# Side-chain replacements in a nanobody against ribosomal protein L7/L12

A phenylalanine on a strand, close to two prolines in a loop, marks this site on the target, 50S ribosomal protein L7/L12 from Bacteria candidate phyla. All structures and outcomes here are computed, and none has been tested by experiment.

Target sequence: MGKIIEGHFDGQNMIGPDGKTYPVPANYASKSKLIEGDTLKLTIATDGSFIYKQIGPIERKKLIARIELDNGQYVAVVGDNHYKVLYASVTYFKAQPGDEVTIVLPMSGEANWAAIEAVIGA

Starting nanobody: QVQLVESGGGLVQAGGSLRLSCTASGYTKFTPNYAWYRQAPGKERELVAAILNPRGLDYADSVKGRFTISRDNTKNTVSLQMDSLKPEDTAVYYCNADFFAEFMGAWHIFWGQGTQVTVSS

A model of the two together, with the target as the first chain:
């Protein structure tokens, strides 16, 4: 029987109830459009493999942003706000600096990360 | 079960290069996403590079421009070319594969046993 841990996505990883950080593959986060605050279930199987399932997505809002590269970090810019985006998402969607994208954020509250949903005009 | 076997680790002087390879077996029908993670003593396992099917790349900031991930789907192999190695690259490097299992509605992530890379100054 494997170990089950529930935690929340912090923009890159899962934070468990013990405060420990558990790796969330960038490809999973990018393709699933995970955002800060989403609740994840991690099952650690007896062979050490990880099984992730999203079990509590938070309410989302969508905004139009421009992708920019800021000192090696891709960000989505909406007015004066800058949100980090996963590099895997940028390359998956083939976004480039200057492109407009639809991003997903938590409906309310603070966020440092955004998920890319689509490149505008694709 | 899926098995991932890493090779190519070893001892290298700073500024040198290594090429890590990972072969996946036990897959029947899936083309997984691949990644390399590393873990130095006393640190958490961190992403080094990822390559998504059908496309998408991710690199840790600390390795951009020095490391290159590639894959060969016909051989179920993922490789990591590591150039301009630094002592801070010293770690156990883990091959990682993941895919979405529609039957379970869940992402499955498999790990190799790891290969040691030691970069001397």
């Amino acid at each position: 029987m494997g170990k089950i841990i529930e935690g929340h996505f912090d923009g890159q990883n899962m934070i468990g109830p013990d405060g420990k950080t558990y790796p969330v593959p960038a490809n999973y986060a990018s393709k699933s459009k995970l955002i800060e605050g989403d609740t994840l279930k991690l099952t650690i199987a007896t062979d050490g493999s990880f099984i992730y399932k999203q079990i509590g997505p938070i309410e989302r809002k969508k905004l139009i942003a421009r992708i920019e590269l800021d000192n090696g970090q891709y960000v989505a810019v909406v007015g004066d706000n800058h949100y980090k985006v996963l590099y895997a998402s940028v390359t998956y969607f083939k976004a480039q600096p200057g492109d407009e994208v639809t991003i997903v954020l938590p409906m309310s509250g603070e966020a440092n990360w955004a998920a890319i949903e689509a490149v505008i005009g694709a | 079960q899926v098995q991932l076997v890493e090779s190519g680790g070893g001892l290298v002087q700073a500024g040198g290069s290594l090429r890590l390879s990972c072969t996946a077996s036990g897959y029947t029908k899936f083309t997984p996403n691949y990644a390399w993670y590393r873990q130095a003593p006393g640190k958490e396992r961190e992403l080094v590079a990822a390559i998504l099917n059908p496309r998408g790349l991710d690199y840790a900031d600390s390795v951009k421009g020095r490391f290159t991930i590639s894959r060969d789907n016909t051989k179920n192999t993922v490789s990591l070319q590591m150039d301009s190695l630094k002592p801070e690259d010293t770690a156990v490097y883990y091959c990682n594969a993941d895919f979405f299992a529609e039957f379970m509605g869940a992402w499955h992530i498999f790990w190799g046993q790891g290969t040691q890379v030691t970069v001397s100054s």

Numbering runs sequentially along each chain, without an antibody scheme. Every replacement is in the binder.

## Leu52 to Lys, Arg55 to Gly

What happens if CDR2's Leu52, resting on target Asn27, becomes lysine, while Arg55, touching target Tyr92 and Lys94, becomes glycine?

The variant is predicted to bind more weakly than the starting design, and has no reliable pose. Lysine may be repelled by target Lys31, and glycine gives up arginine's hydrogen bond to the Tyr92 backbone.

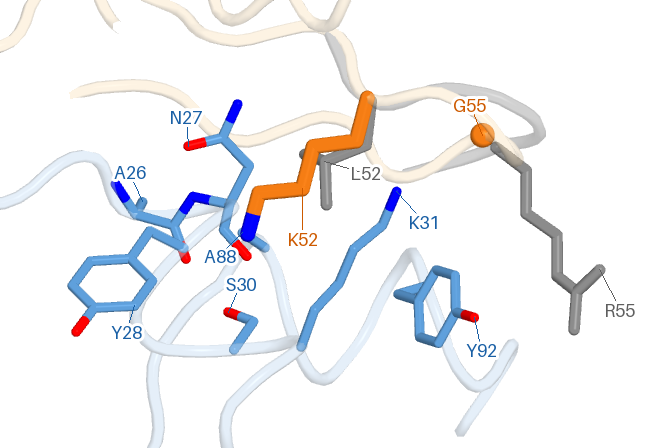
Leu52 to Lys and Arg55 to Gly, overlaid on the earlier pose near target Asn27, Lys31 and Tyr92, with old side chains gray, new ones orange and target residues blue. Throughout, dashed lines are the polar contacts of just the one model drawn; only those that persist from model to model count as bonds in the text.

## Leu52 to Phe

How does phenylalanine alone fare in place of Leu52, against target Asn27?

It brings a predicted loss. The binder's placement is uncertain, but a rigid ring may fit this spot less well than leucine.

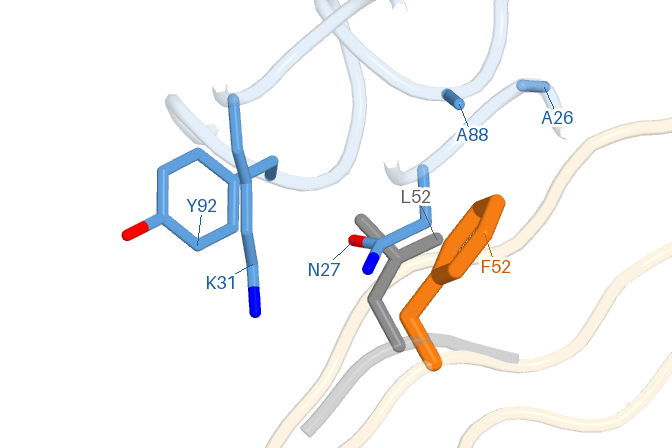
Leu52 to Phe, near target Asn27, Lys31 and Tyr92.

## Gly56 to Thr, Trp107 to Tyr

CDR2's Gly56 grazes target Thr91 and Tyr92, while CDR3's Trp107 lies on target Tyr28 and Lys31 and hydrogen-bonds to Ser32 and Tyr52. What do threonine and tyrosine do there?

The pair is predicted to bind worse. With no dependable pose, the contacts cannot explain why.

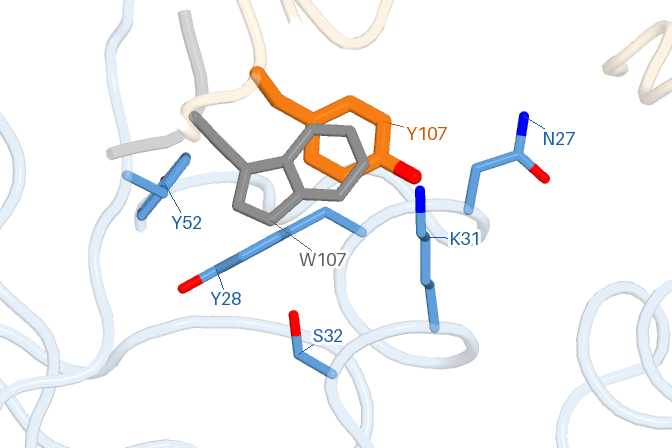
Trp107 to Tyr, near target Tyr28, Lys31 and Ser32.

## Asp98 to Gln, Met104 to Tyr

In CDR3, Asp98 touches target Pro25 and hydrogen-bonds to Asn27, and Met104 brushes target Lys53. What if they become glutamine and tyrosine?

Predicted binding is weaker, and the pose is unresolved. Longer glutamine may miss the bond to Asn27, though tyrosine could equally be responsible.

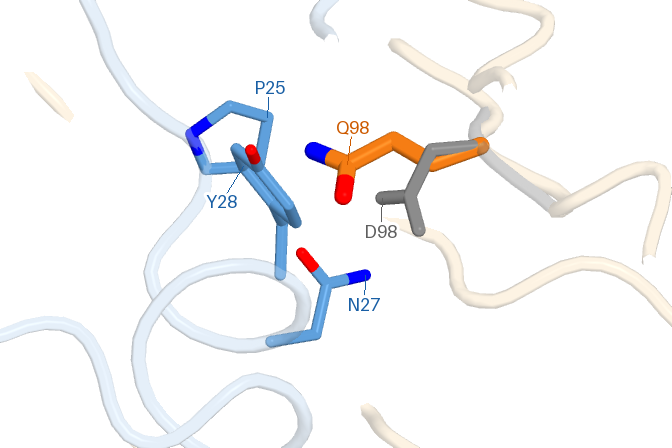
Asp98 to Gln, overlaid on the earlier pose near target Pro25 and Asn27.

## Gly56 to Leu, Leu57 to Ile

What follows when Gly56, just reaching target Thr91 and Tyr92, becomes leucine, and Leu57, whose backbone bonds to Thr91, becomes isoleucine?

This round is a predicted loss, with no trustworthy pose. Added bulk, or isoleucine's branch close to the backbone, may distort CDR2.

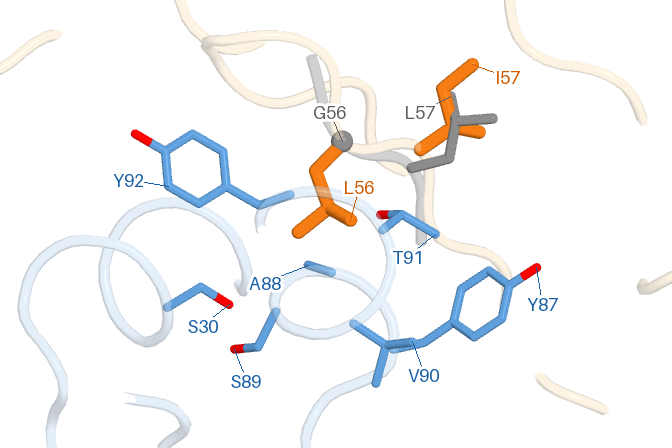
Gly56 to Leu and Leu57 to Ile, overlaid on the earlier pose near target Tyr87, Thr91 and Tyr92.

## Asn33 to Asp, Gly105 to Asn

CDR1's Asn33 sits against target Asn27, and CDR3's Gly105 skims target Lys53. How do aspartate and asparagine compare?

The variant is predicted to bind more tightly and becomes the best design so far. Asp33 keeps its contact and adds a salt bridge to target Lys31, while Asn105 still only skims Lys53. Binder Leu52 also reaches target Tyr92. The charge pairing is a plausible cause, though neither replacement is tested alone.

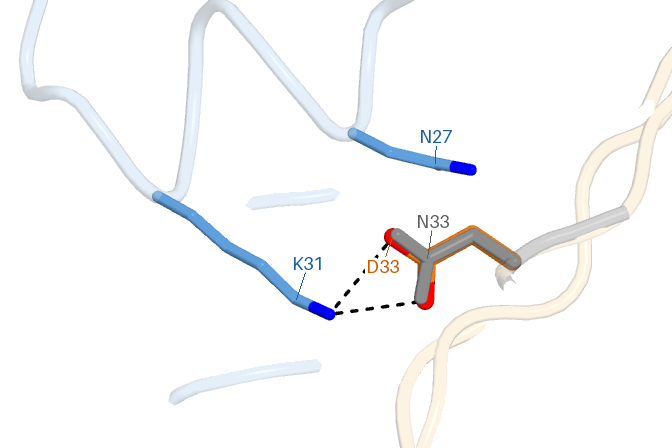
Asn33 to Asp, near target Asn27 and Lys31.

## Phe100 to Ile

What does isoleucine do in place of CDR3's Phe100, which has no lasting contact with the target?

The result is a large predicted loss, without a reliable pose. Contacts do not account for it, but the ring may support the loop's shape.

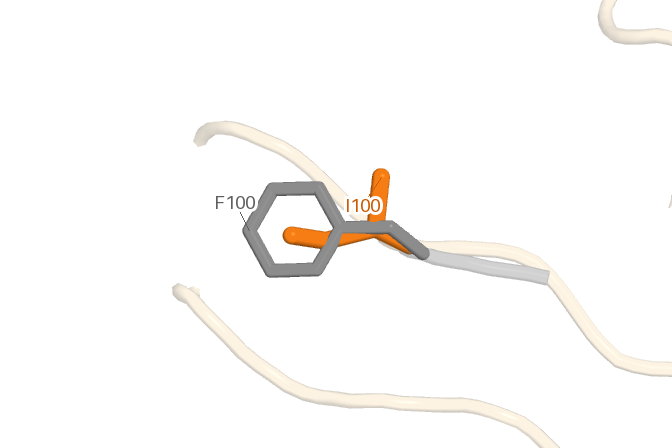
Phe100 to Ile, with no target residue close enough to draw.

## Trp107 to Val

What happens when Trp107, lying on target Tyr28 and Lys31 and bonded to Ser32, shrinks to valine?

The design is predicted to bind better, and valine is carried forward. It loses Lys31 and Ser32 but nestles against target Tyr28 and Tyr52, keeping the backbone bond to Tyr52. Binder Phe100 now meets target Asn27, Tyr28 and Lys31, which suggests that the smaller side chain makes room for its ring.

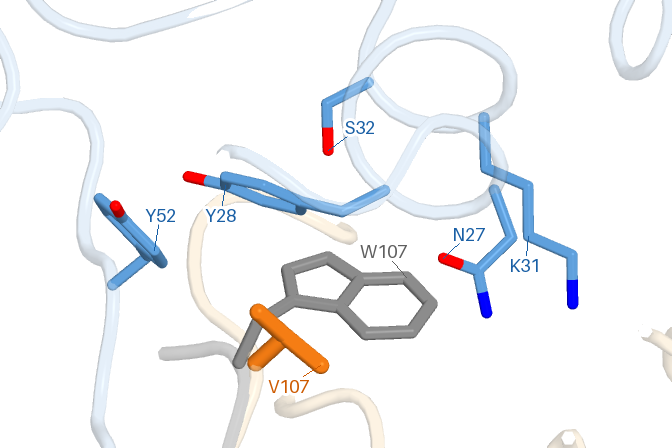
Trp107 to Val, near target Tyr28, Lys31 and Tyr52.

## Leu52 to Thr, His108 to Ile

Leu52 now touches target Asn27, Lys31 and Tyr92, while CDR3's His108 rests on target Ile51 and hydrogen-bonds to Ser49. What if they become threonine and isoleucine?

The pair is predicted to bind far more weakly than the best design so far. Thr52 falls short of Lys31, and Ile108 keeps Ile51 but cannot bond to Ser49. Binder Asp33 and Asp98 also lose hydrogen bonds to Asn27, so a thinner polar network may be the cost.

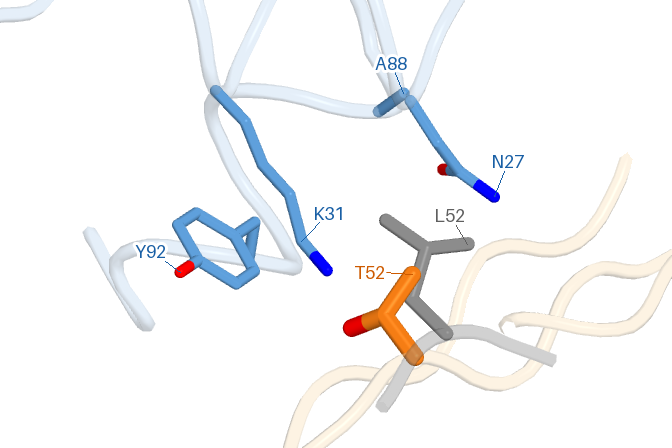
Leu52 to Thr, near target Asn27, Lys31 and Tyr92.

## Arg55 to Lys, Phe100 to Leu

How do lysine and leucine serve in place of Arg55, which touches target Tyr92 and Lys94, and Phe100, which covers target Asn27, Tyr28 and Lys31?

They give a predicted loss. Lys55 hardly reaches its neighbours and lacks arginine's bond to the Tyr92 backbone, while Leu100 retains only Lys31. Both probably cover too little surface.

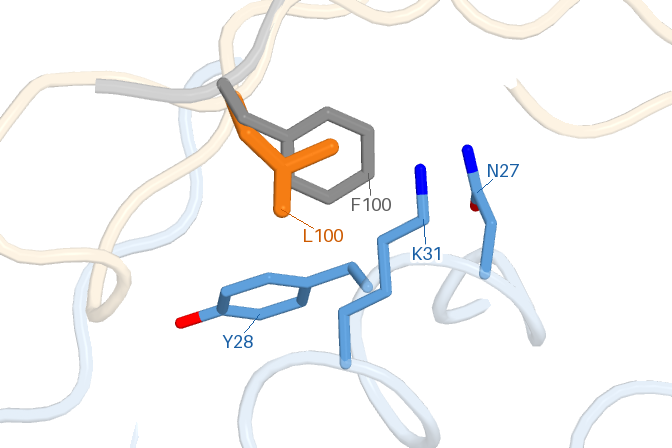
Phe100 to Leu, near target Asn27, Tyr28 and Lys31.

## Phe100 to His, Ile109 to Trp

Phe100 covers target Asn27, Tyr28 and Lys31, and CDR3's Ile109 sits among target Pro25, Phe50 and Tyr52. What do histidine and tryptophan do?

Predicted binding is much worse, and no pose is dependable. Histidine is more polar than phenylalanine, and tryptophan may overfill its hydrophobic hollow.

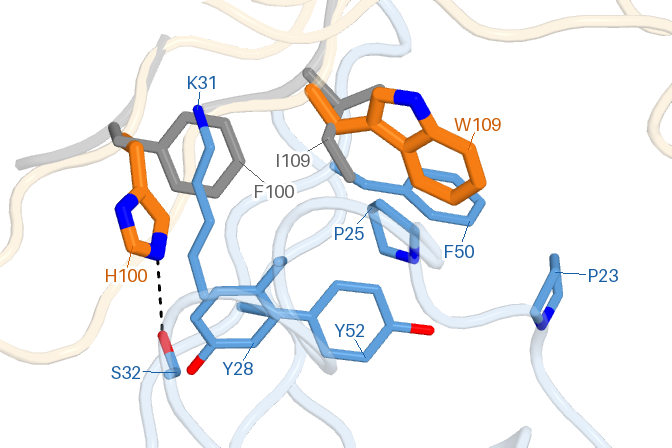
Phe100 to His and Ile109 to Trp, near target Pro25, Tyr28, Phe50 and Tyr52.

## Gly56 to Asn, Ile109 to Met

What if Gly56, grazing target Thr91 and Tyr92, becomes asparagine, and Ile109, against target Pro25, Phe50 and Tyr52, becomes methionine?

The predicted gain is large, and both replacements are kept. Asn56 hydrogen-bonds to target Tyr87 and leans on Thr91. Met109 preserves isoleucine's contacts, including a backbone bond to Phe50. Framework Glu44 reaches target Lys20 and Thr21, although Asp33 loses its salt bridge. The new polar bond and methionine's flexibility may both help.

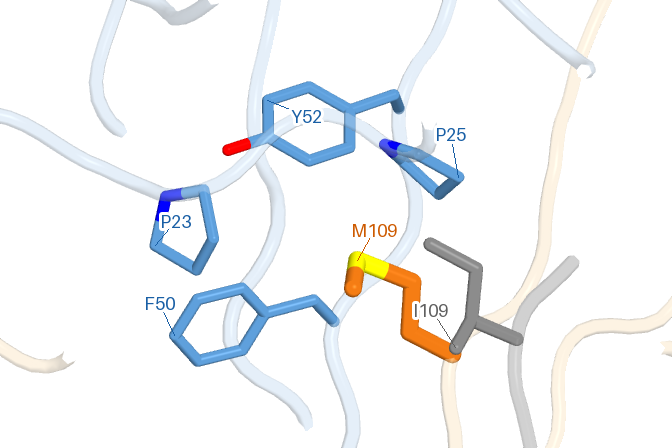
Ile109 to Met, near target Pro25, Phe50 and Tyr52.

## Met109 to Val

How does valine compare with Met109, which touches target Pro25, Phe50 and Tyr52?

It is predicted to bind far worse. Valine keeps Pro25 and Phe50 but misses Tyr52, and binder Glu44 lets go of target Thr21. The side chain seems too short to fill the hollow.

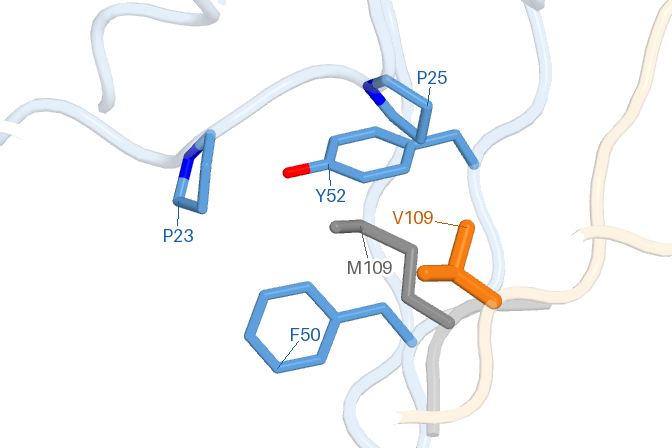
Met109 to Val, near target Pro25, Phe50 and Tyr52.

## Asp98 to Leu, Phe110 to Leu

In CDR3, Asp98 rests on target Pro25 and Phe110 on target Ser49. What if both become leucine?

A large predicted loss follows. Leu98 keeps Pro25, but Leu110 scarcely reaches Ser49. Binder Asp33 trades its bond with Asn27 for the Lys31 salt bridge, and framework contacts with target Lys20 and Pro23 vanish, suggesting that the binder shifts.

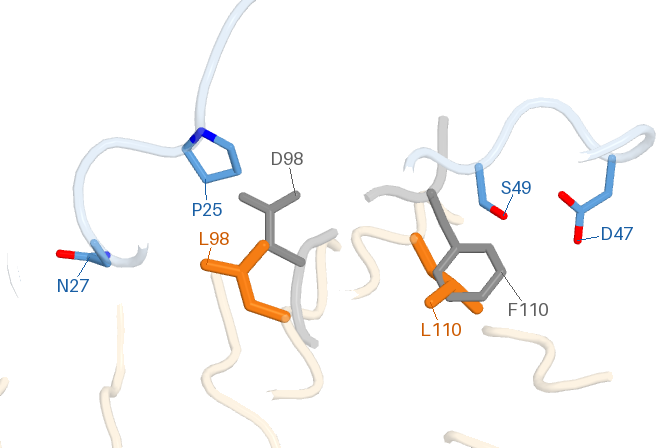
Asp98 to Leu and Phe110 to Leu, near target Pro25, Asn27 and Ser49.

## Phe100 to Leu, Ala106 to Pro

Phe100 lies on target Asn27 and Tyr28, and CDR3's Ala106 brushes target Tyr28, Tyr52 and Lys53. How do leucine and proline fare?

The variant is predicted to bind much more weakly, with an uncertain pose. Losing the ring may matter, and proline may bend the backbone beside Val107.

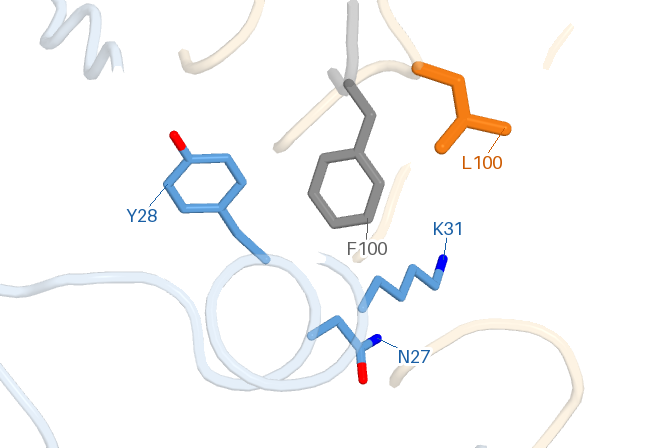
Phe100 to Leu, overlaid on the earlier pose near target Asn27, Tyr28 and Lys31.

## What this target wants

The best design overall carries Asp33, Asn56, Asn105, Val107 and Met109. It has a confidently modelled interface and is predicted to bind far more tightly than the start.

Final nanobody: QVQLVESGGGLVQAGGSLRLSCTASGYTKFTPDYAWYRQAPGKERELVAAILNPRNLDYADSVKGRFTISRDNTKNTVSLQMDSLKPEDTAVYYCNADFFAEFMNAVHMFWGQGTQVTVSS

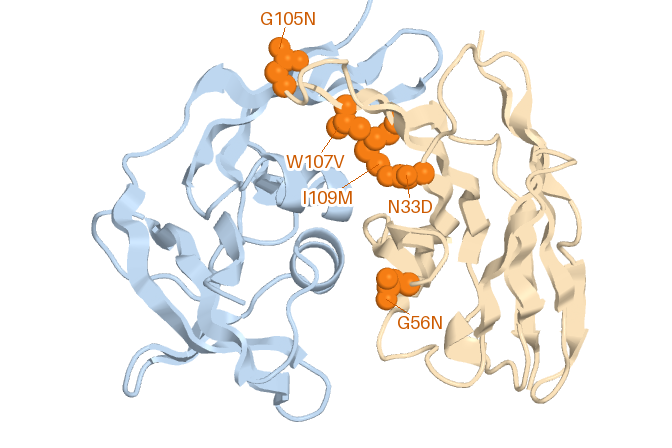
The final complex, with the target pale blue, the binder pale orange and changed side chains as orange spheres.

The predictions favor a CDR3 that pairs its backbone with target Phe50 and Tyr52. Along it, they favor compact valine at binder position 107, a long, flexible hydrophobic residue at 109, and phenylalanine at 100 against target Tyr28. Polar partners surround this core: binder Asp33 for target Asn27, Asn56 for Tyr87 and His108 for Ser49, each judged only in paired replacements.

They disfavor shortening position 109 to valine or replacing Phe100 or Leu52. More tentatively, they argue against tryptophan at 109, proline at 106 and changes to Asp98 or Phe110.